The binder covers one face of a C-type lectin domain-containing protein from Percomorphaceae. At the outset this surface comprises a strand bearing basic side chains, the leucine pair that follows it, one side of a helix, and parts of both ends of the chain. The binder is a nanobody (VHH) of 114 residues.

Target sequence: MKTLTVTALLCAIMALTGAAERHLVKRSLLEMTWGKAEKNCLSLGGHLASVHSVLEYHDIQKAIISSSFHHPTTWIGGSDAQEEKQWFWSDGTRFDYTNWANGEPNSLAGHQHCIQMNFGDAKAWDDGNCLNKRPSICAQ

Starting binder sequence: QVQLQESGGGLVQAGGSLRLSCAASGSLSNVNLAGWYRQAPGKQREFVAISENGETIYAGSVKGRFTISRDNAKNTVYLQMNSLEPEDTAVYYCNVGVGFDSYWGQGTQVTVSA

Structure prediction before any mutation:
Amino acid sequence: MKTLTVTALLCAIMALTGAAERHLVKRSLLEMTWGKAEKNCLSLGGHLASVHSVLEYHDIQKAIISSSFHHPTTWIGGSDAQEEKQWFWSDGTRFDYTNWANGEPNSLAGHQHCIQMNFGDAKAWDDGNCLNKRPSICAQ
Amino acid sequence: QVQLQESGGGLVQAGGSLRLSCAASGSLSNVNLAGWYRQAPGKQREFVAISENGETIYAGSVKGRFTISRDNAKNTVYLQMNSLEPEDTAVYYCNVGVGFDSYWGQGTQVTVSA
């Protein structure tokens, strides 16, 4: 009798039964404007990711790096487009954590209203033009 | 639930071609992402080709040589691999996404000899 390891048996059972891997965050590699990225996340049943702690930020970074060795500048759900300096997460959660890069947000001429992560050497946050096309992170 | 079964792998000489198939047990109409990943021995799994929202994205090492496609009537995702190189040797995995759910096949071995 051939004996499979417990790990190999579990993997085979998942493939045979069609069981899903459920993820809390999901990266989109397609470059989209911030607004289109949010609509894409909504179509998946989530929002652009909010960030509320350093641990949560590291989990998002792990999701970005898992399929490539790059840290691309990436949309997350923060915006102050309704009122300058009044930051909101698109998922409606409290804006209670920041990871701004040095000198950010600078809101160049009042036209940079969306948060992109992985900015600069520190891979922190910058406010960017919401019409720029970036990959994005969705969260549920 | 979606069950995926890859086929079409095998041994091929450098410069040759293979077409991988990934047959799904159900309709692909609600699949927002389909893709191929590969894992060589001792290396991390890496993306090869992804089709998302009607757009395709390729890893730099395969761009111009590999083509992802799908046939919804047959519930099948394909990877056409041309101009194969020994560095393409790996187990190739099919992946589909429905919302935040991800489904994987068991993989098919591709071996490219010099």

All structures and outcomes described here are computed predictions, and none is a laboratory measurement. Numbering runs sequentially along each chain and follows no antibody scheme. Each variant is made from, and compared with, the best design so far, called the parent sequence.

In the starting complex, Phe100 of the binder's CDR3 rests among target Val25, Lys26, Leu44, Gly46 and Cys138 to Gln140, while the backbone of binder Gly99 hydrogen bonds to Lys26. CDR2 lies over target Ser28 to Leu30 and reaches Asn40. The end of CDR3 and nearby framework residues meet the target between Ala15 and Arg22.

Should the binder carry A34L, its predicted affinity for the target holds steady. Neither alanine nor leucine at this CDR1 position makes a lasting contact with the target, so the added hydrophobic bulk appears to have nothing to engage. The edit is not retained.

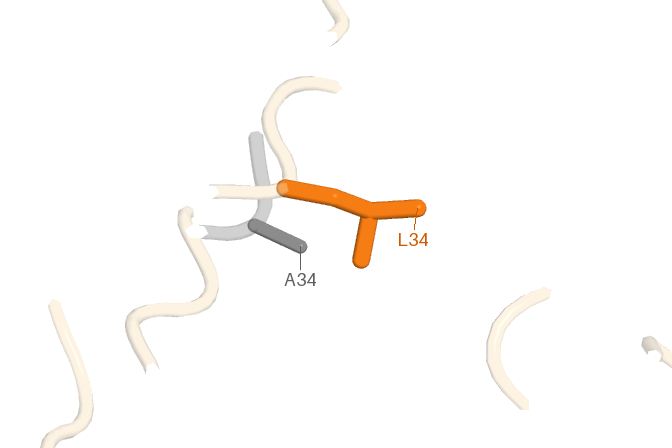
Close-up of A34L, with no target residue near enough to draw; in all close-ups the old side chain is gray, the new one orange and any target residues blue. In every panel, a dashed line is a polar contact in that particular model; the description keeps to bonds found in a majority of the models.

It is through N53Y that the binder is next modified, and its predicted affinity falls. In the parent sequence, Asn53 of CDR2 lies against target Leu30 and hydrogen bonds to target Asn40. The variant cannot be placed reliably on the target, so any suggestion that the aromatic ring fits poorly in this arrangement remains an inference. Asn53 stays.

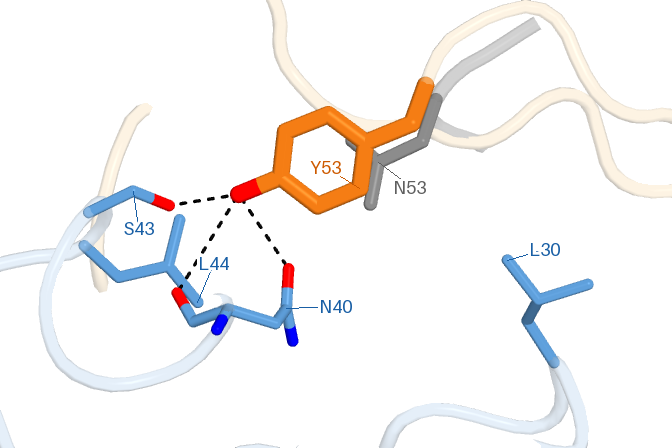
N53Y, shown with target Leu30, Asn40, Ser43 and Leu44.

For this binder, N53Y combined with V98E hinders predicted binding. Val98 in CDR3 has no persistent target partner, and the variant again lacks a dependable binding geometry. Because N53Y alone is already unfavorable, the effect of the glutamate cannot be separated, beyond the observation that it offers no rescue. Both edits are dropped.

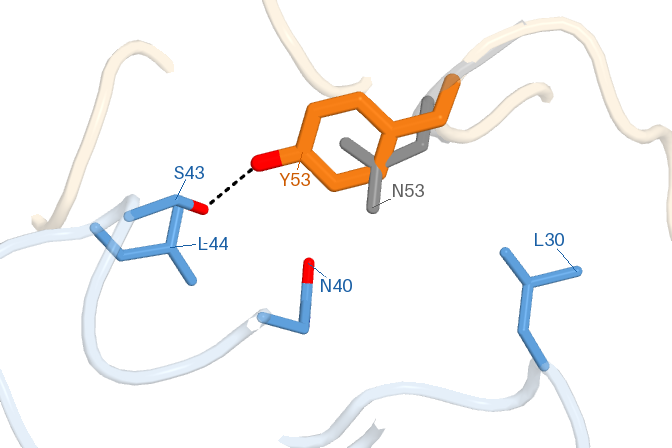
N53Y in the variant that also carries V98E, beside target Leu30, Asn40, Ser43 and Leu44.

The variant with L33Q and I50M, set against the parent sequence, is predicted to be a stronger binder. Leu33 in CDR1 has no regular contact with the target, whereas Gln33 lies along target Lys26 and hydrogen bonds both to that residue and to the backbone of target Arg27. In CDR2, Ile50 only grazes target Leu29, but the longer, flexible Met50 settles against it, and binder Phe47 joins in. An amide plausibly suits the polar groups of the strand, and methionine the nonpolar leucine, although the gain cannot be assigned to either edit alone. Both are carried forward.

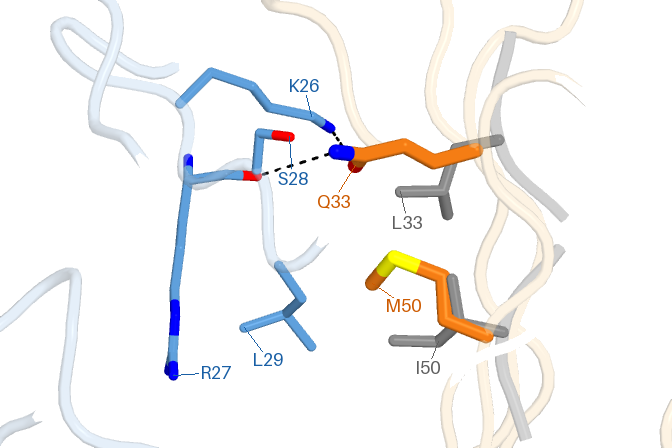
L33Q and I50M, shown with target Lys26, Arg27, Ser28 and Leu29.

T56L in the binder is expected to raise affinity for the target. Position 56 sits in CDR2, yet neither threonine nor leucine there touches the target consistently, so the contacts do not explain the gain. Leu56 enters the parent sequence.

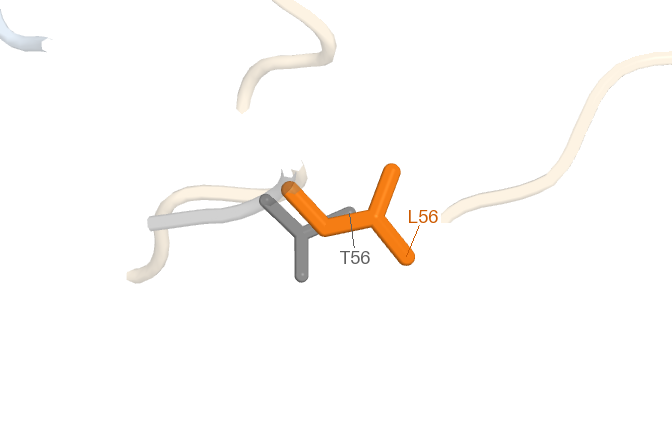
Close-up of T56L, with no target residue close enough to be shown.

Should the binder carry N32D, its predicted affinity rises. Asn32 in CDR1 rests against target Leu44, while Asp32 forms a salt bridge with target Lys26. The binder shifts on the target, and its Gln33 gives up the hydrogen bond to Lys26. Since aspartate and asparagine are nearly the same size, the likely benefit is the pairing of a negative charge with the lysine. The edit is kept.

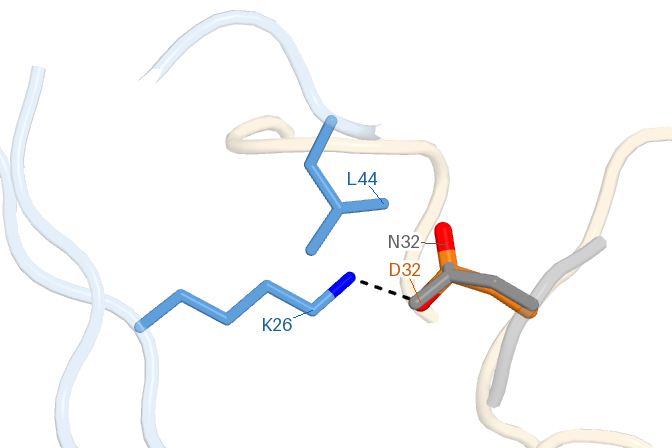
N32D, shown with target Lys26 and Leu44.

The binder is then modified through E52D and G99D together, and its computed affinity falls sharply. In the parent sequence, Glu52 of CDR2 hydrogen bonds to target Ser28 and to the backbone of Leu29 and Leu30, while the backbone of binder Gly99 bonds to target Lys26. No trustworthy placement emerges for the variant. The shorter acid at 52 may not reach the loop, and a side chain at 99 may disturb CDR3, but this comparison cannot distinguish the two. Neither edit is retained.

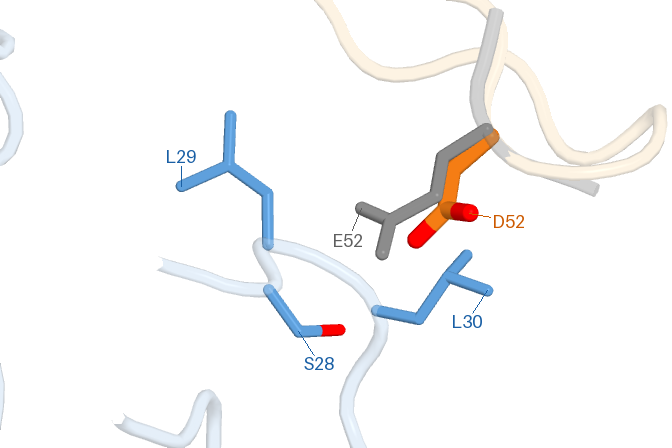
E52D, with the variant laid onto the earlier design's pose near target Ser28, Leu29 and Leu30.

For this binder, S102E helps modelled binding. Ser102 in CDR3, which initially shared a backbone hydrogen bond with target Glu21, has no stable contact in the current parent sequence. Glu102 reaches target Arg27 and forms a salt bridge, giving another basic residue of the strand an acidic partner. The framework also gains contacts: binder Tyr37 meets target Ile65, and binder Glu46 hydrogen bonds to the side chain and backbone of target Ser68. The charge pair may therefore help seat the binder against this loop as well. Glu102 is carried forward.

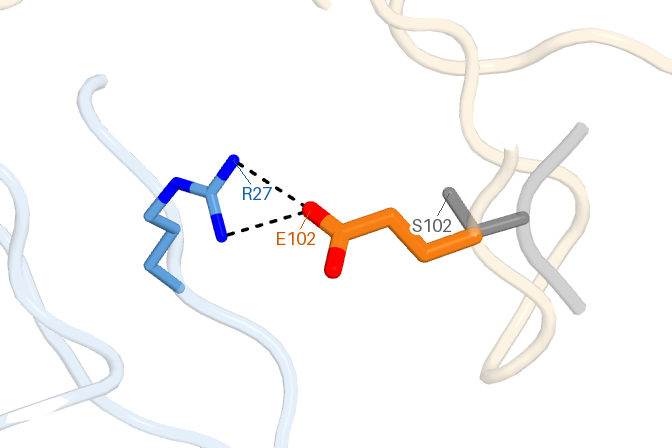
S102E, shown with target Arg27.

The N53Y variant, set against this newer parent sequence, is predicted to be a roughly equivalent binder. Asn53 now only brushes target Leu30 and Asn40, and Tyr53 lies against Asn40 and hydrogen bonds to it without clear benefit. An edit that was unfavorable in the starting design is thus tolerated here, perhaps because the binder has shifted and the asparagine has less to lose. The parent sequence keeps Asn53.

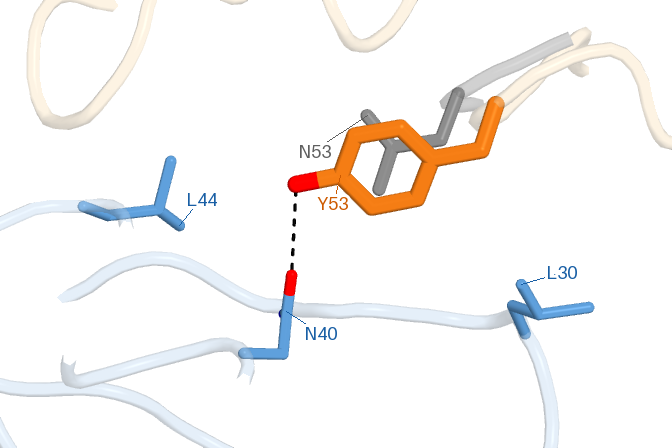
N53Y, shown with target Leu30, Asn40 and Leu44.

The reversion D32N in the binder is expected to lower affinity. The salt bridge to target Lys26 disappears, and Asn32 returns to target Leu44. Binder Gln33 recovers its hydrogen bond to Lys26, but the framework contacts of Tyr37 with target Ile65 and of Glu46 with target Ser68 are lost. A neutral hydrogen bond to the lysine seems an inadequate substitute for the charge pair. Asp32 stays.

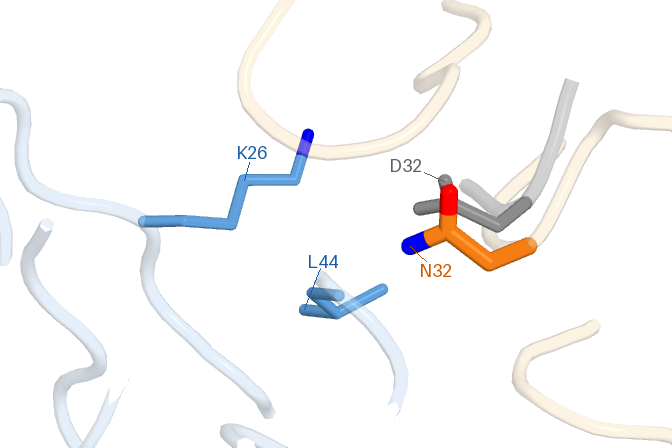
D32N, shown with target Lys26 and Leu44.

Should the binder carry S29A, its computed affinity remains about the same. This CDR1 position has no sustained target contact as either serine or alanine, consistent with the hydroxyl being dispensable. The parent sequence is unchanged.

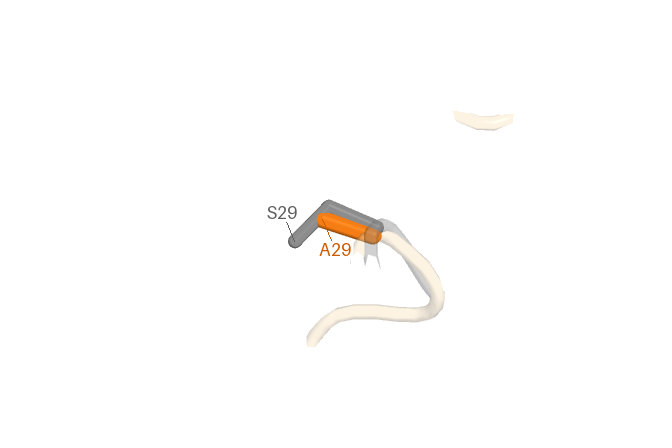
Close-up of S29A, with no target residue within drawing distance.

When the binder is modified through E52D alone, its predicted affinity falls steeply. Asp52 still hydrogen bonds to target Ser28, but it loses the bonds to the backbone of Leu29 and Leu30 and the close fit against Ser28 and Leu30. Binder Glu46 also parts from target Ser68. The charge is unchanged and the side chain is just one methylene shorter, which points to reach as the requirement. This edit could by itself account for the large loss seen when it was paired with G99D. Glu52 is retained.

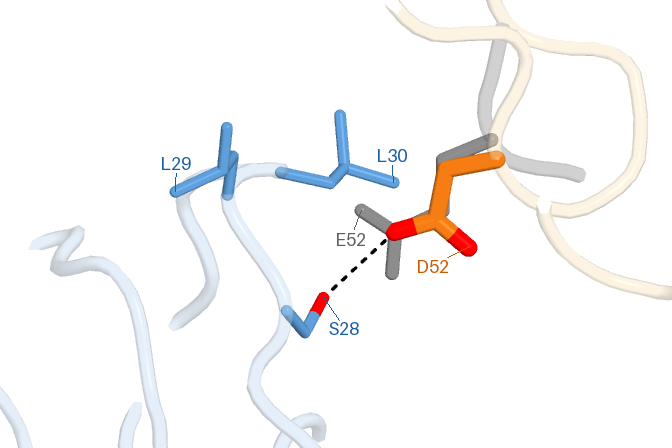
E52D, shown with target Ser28, Leu29 and Leu30.

For this binder, N95S is predicted to hinder binding. Asn95, at the base of CDR3, hydrogen bonds to target Arg27, whereas Ser95 finds no lasting partner. The bond from binder Glu46 to the backbone of target Ser68 is lost too. Serine is polar but probably too short to meet the arginine. The edit is discarded.

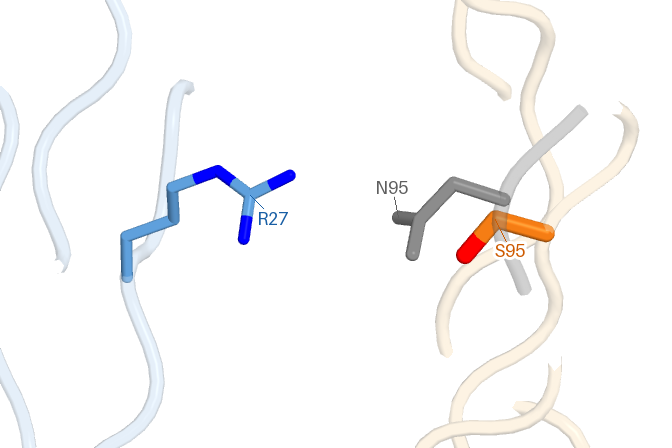
N95S, shown with target Arg27.

The D32R variant, set against the parent sequence, is modelled as a much weaker binder. Arg32 has only a glancing contact with target Ser43 in place of the salt bridge to Lys26. Binder Glu102 picks up a salt bridge to that lysine, and binder Gln33 trades its packing against it for a hydrogen bond, while binder Tyr37 loses both target Arg27 and Ile65. The order at position 32, with aspartate ahead of asparagine and arginine far behind, suggests that charge complementarity with Lys26 matters, although the bulk of arginine may add to the penalty. Asp32 remains.

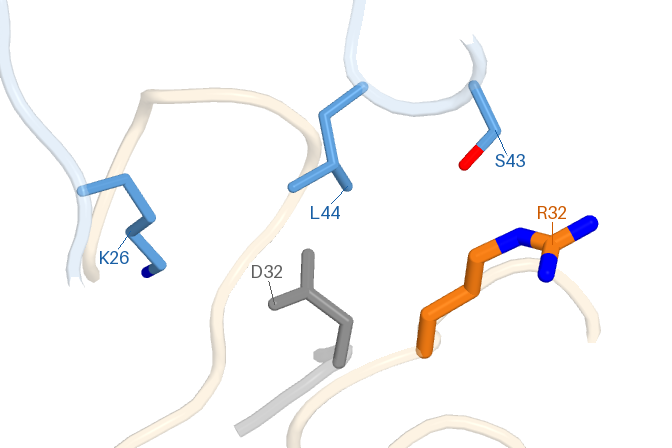
D32R, shown with target Lys26, Ser43 and Leu44.

F100Q in the binder is expected to lower affinity greatly. Phe100 occupies a site lined by target Leu24, Val25, Lys26, Leu44, Gly46, Cys138, Ala139 and Gln140. With glutamine there, the binder has no well-defined position on the target. A flexible polar amide presumably cannot replace a broad aromatic ring against this largely nonpolar surface. Phe100 is kept.

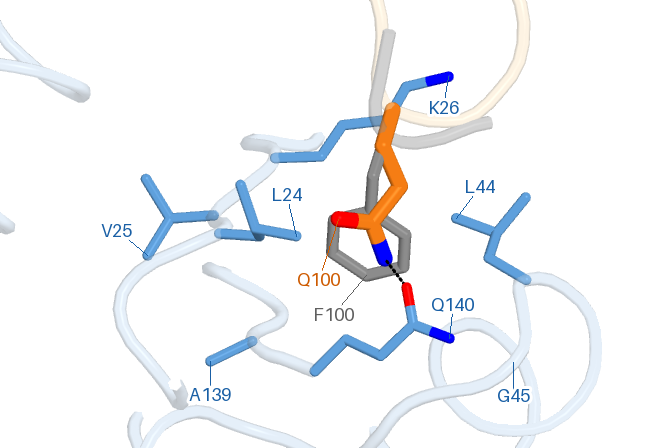
F100Q, shown with target Leu24, Val25, Lys26, Leu44, Gly45, Ala139 and Gln140.

Should the binder carry both Q33L and G99N, its predicted affinity falls by a wide margin. Leu33 still lies against target Lys26, but its side chain cannot hydrogen bond to the backbone of Arg27. Asn99 preserves the backbone bond to Lys26 and, along with binder Asp32, now touches target Leu44. Meanwhile, binder Tyr37 separates from target Ile65 and binder Glu46 from target Ser68. Either the missing amide at 33 or the added bulk at 99 could unseat the binder, and their shares are unresolved. Neither edit is adopted.

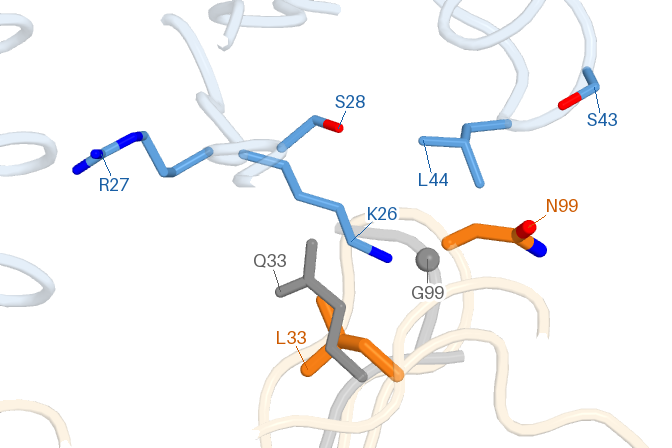
Q33L and G99N, shown with target Lys26, Arg27, Ser28, Ser43 and Leu44.

The best design overall carries N32D, L33Q, I50M, T56L and S102E. It is predicted to bind far better than the starting design, and its interface is modelled with confidence.

Final binder sequence: QVQLQESGGGLVQAGGSLRLSCAASGSLSNVDQAGWYRQAPGKQREFVAMSENGELIYAGSVKGRFTISRDNAKNTVYLQMNSLEPEDTAVYYCNVGVGFDEYWGQGTQVTVSA

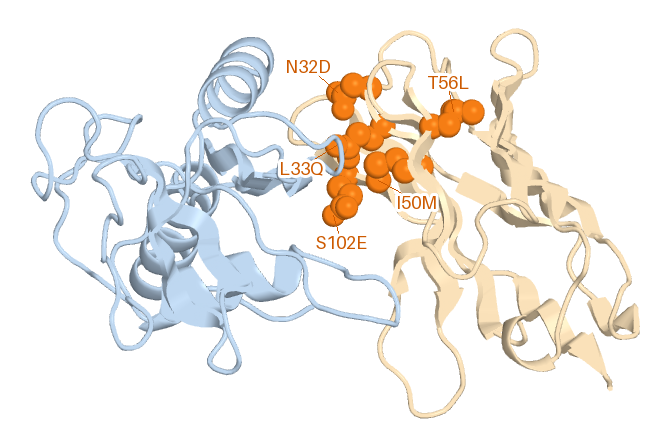
The whole final complex, with the target in pale blue, the binder in pale orange and the side chains that differ from the start as orange spheres.

Against this target, the predictions favor an aromatic anchor supported by acidic and hydrogen-bonding side chains of suitable length. Binder Phe100 fills the site around target Val25, Leu44 and Ala139. Binder Asp32 and Glu102 pair with target Lys26 and Arg27, respectively, and binder Asn95 gives the arginine a further partner. Position 52 needs the full reach of glutamate to engage the backbone of target Leu29 and Leu30. Binder Gln33 beside the strand and Met50 against Leu29 are favored as a pair, and Leu56 is favored for reasons the contacts leave open. Framework contacts with target Ile65 and Ser68 accompany the best design and recede in several variants predicted to bind more weakly.

The predictions disfavor removing or reversing the negative charge at binder position 32, shortening the side chain at 52 or 95, and replacing the ring at 100 with a polar amide. Glycine is the cautious choice at 99, although its replacements appear only alongside other edits. Alanine at 29 and leucine at 34 make little difference, and tyrosine at 53 is at best neutral.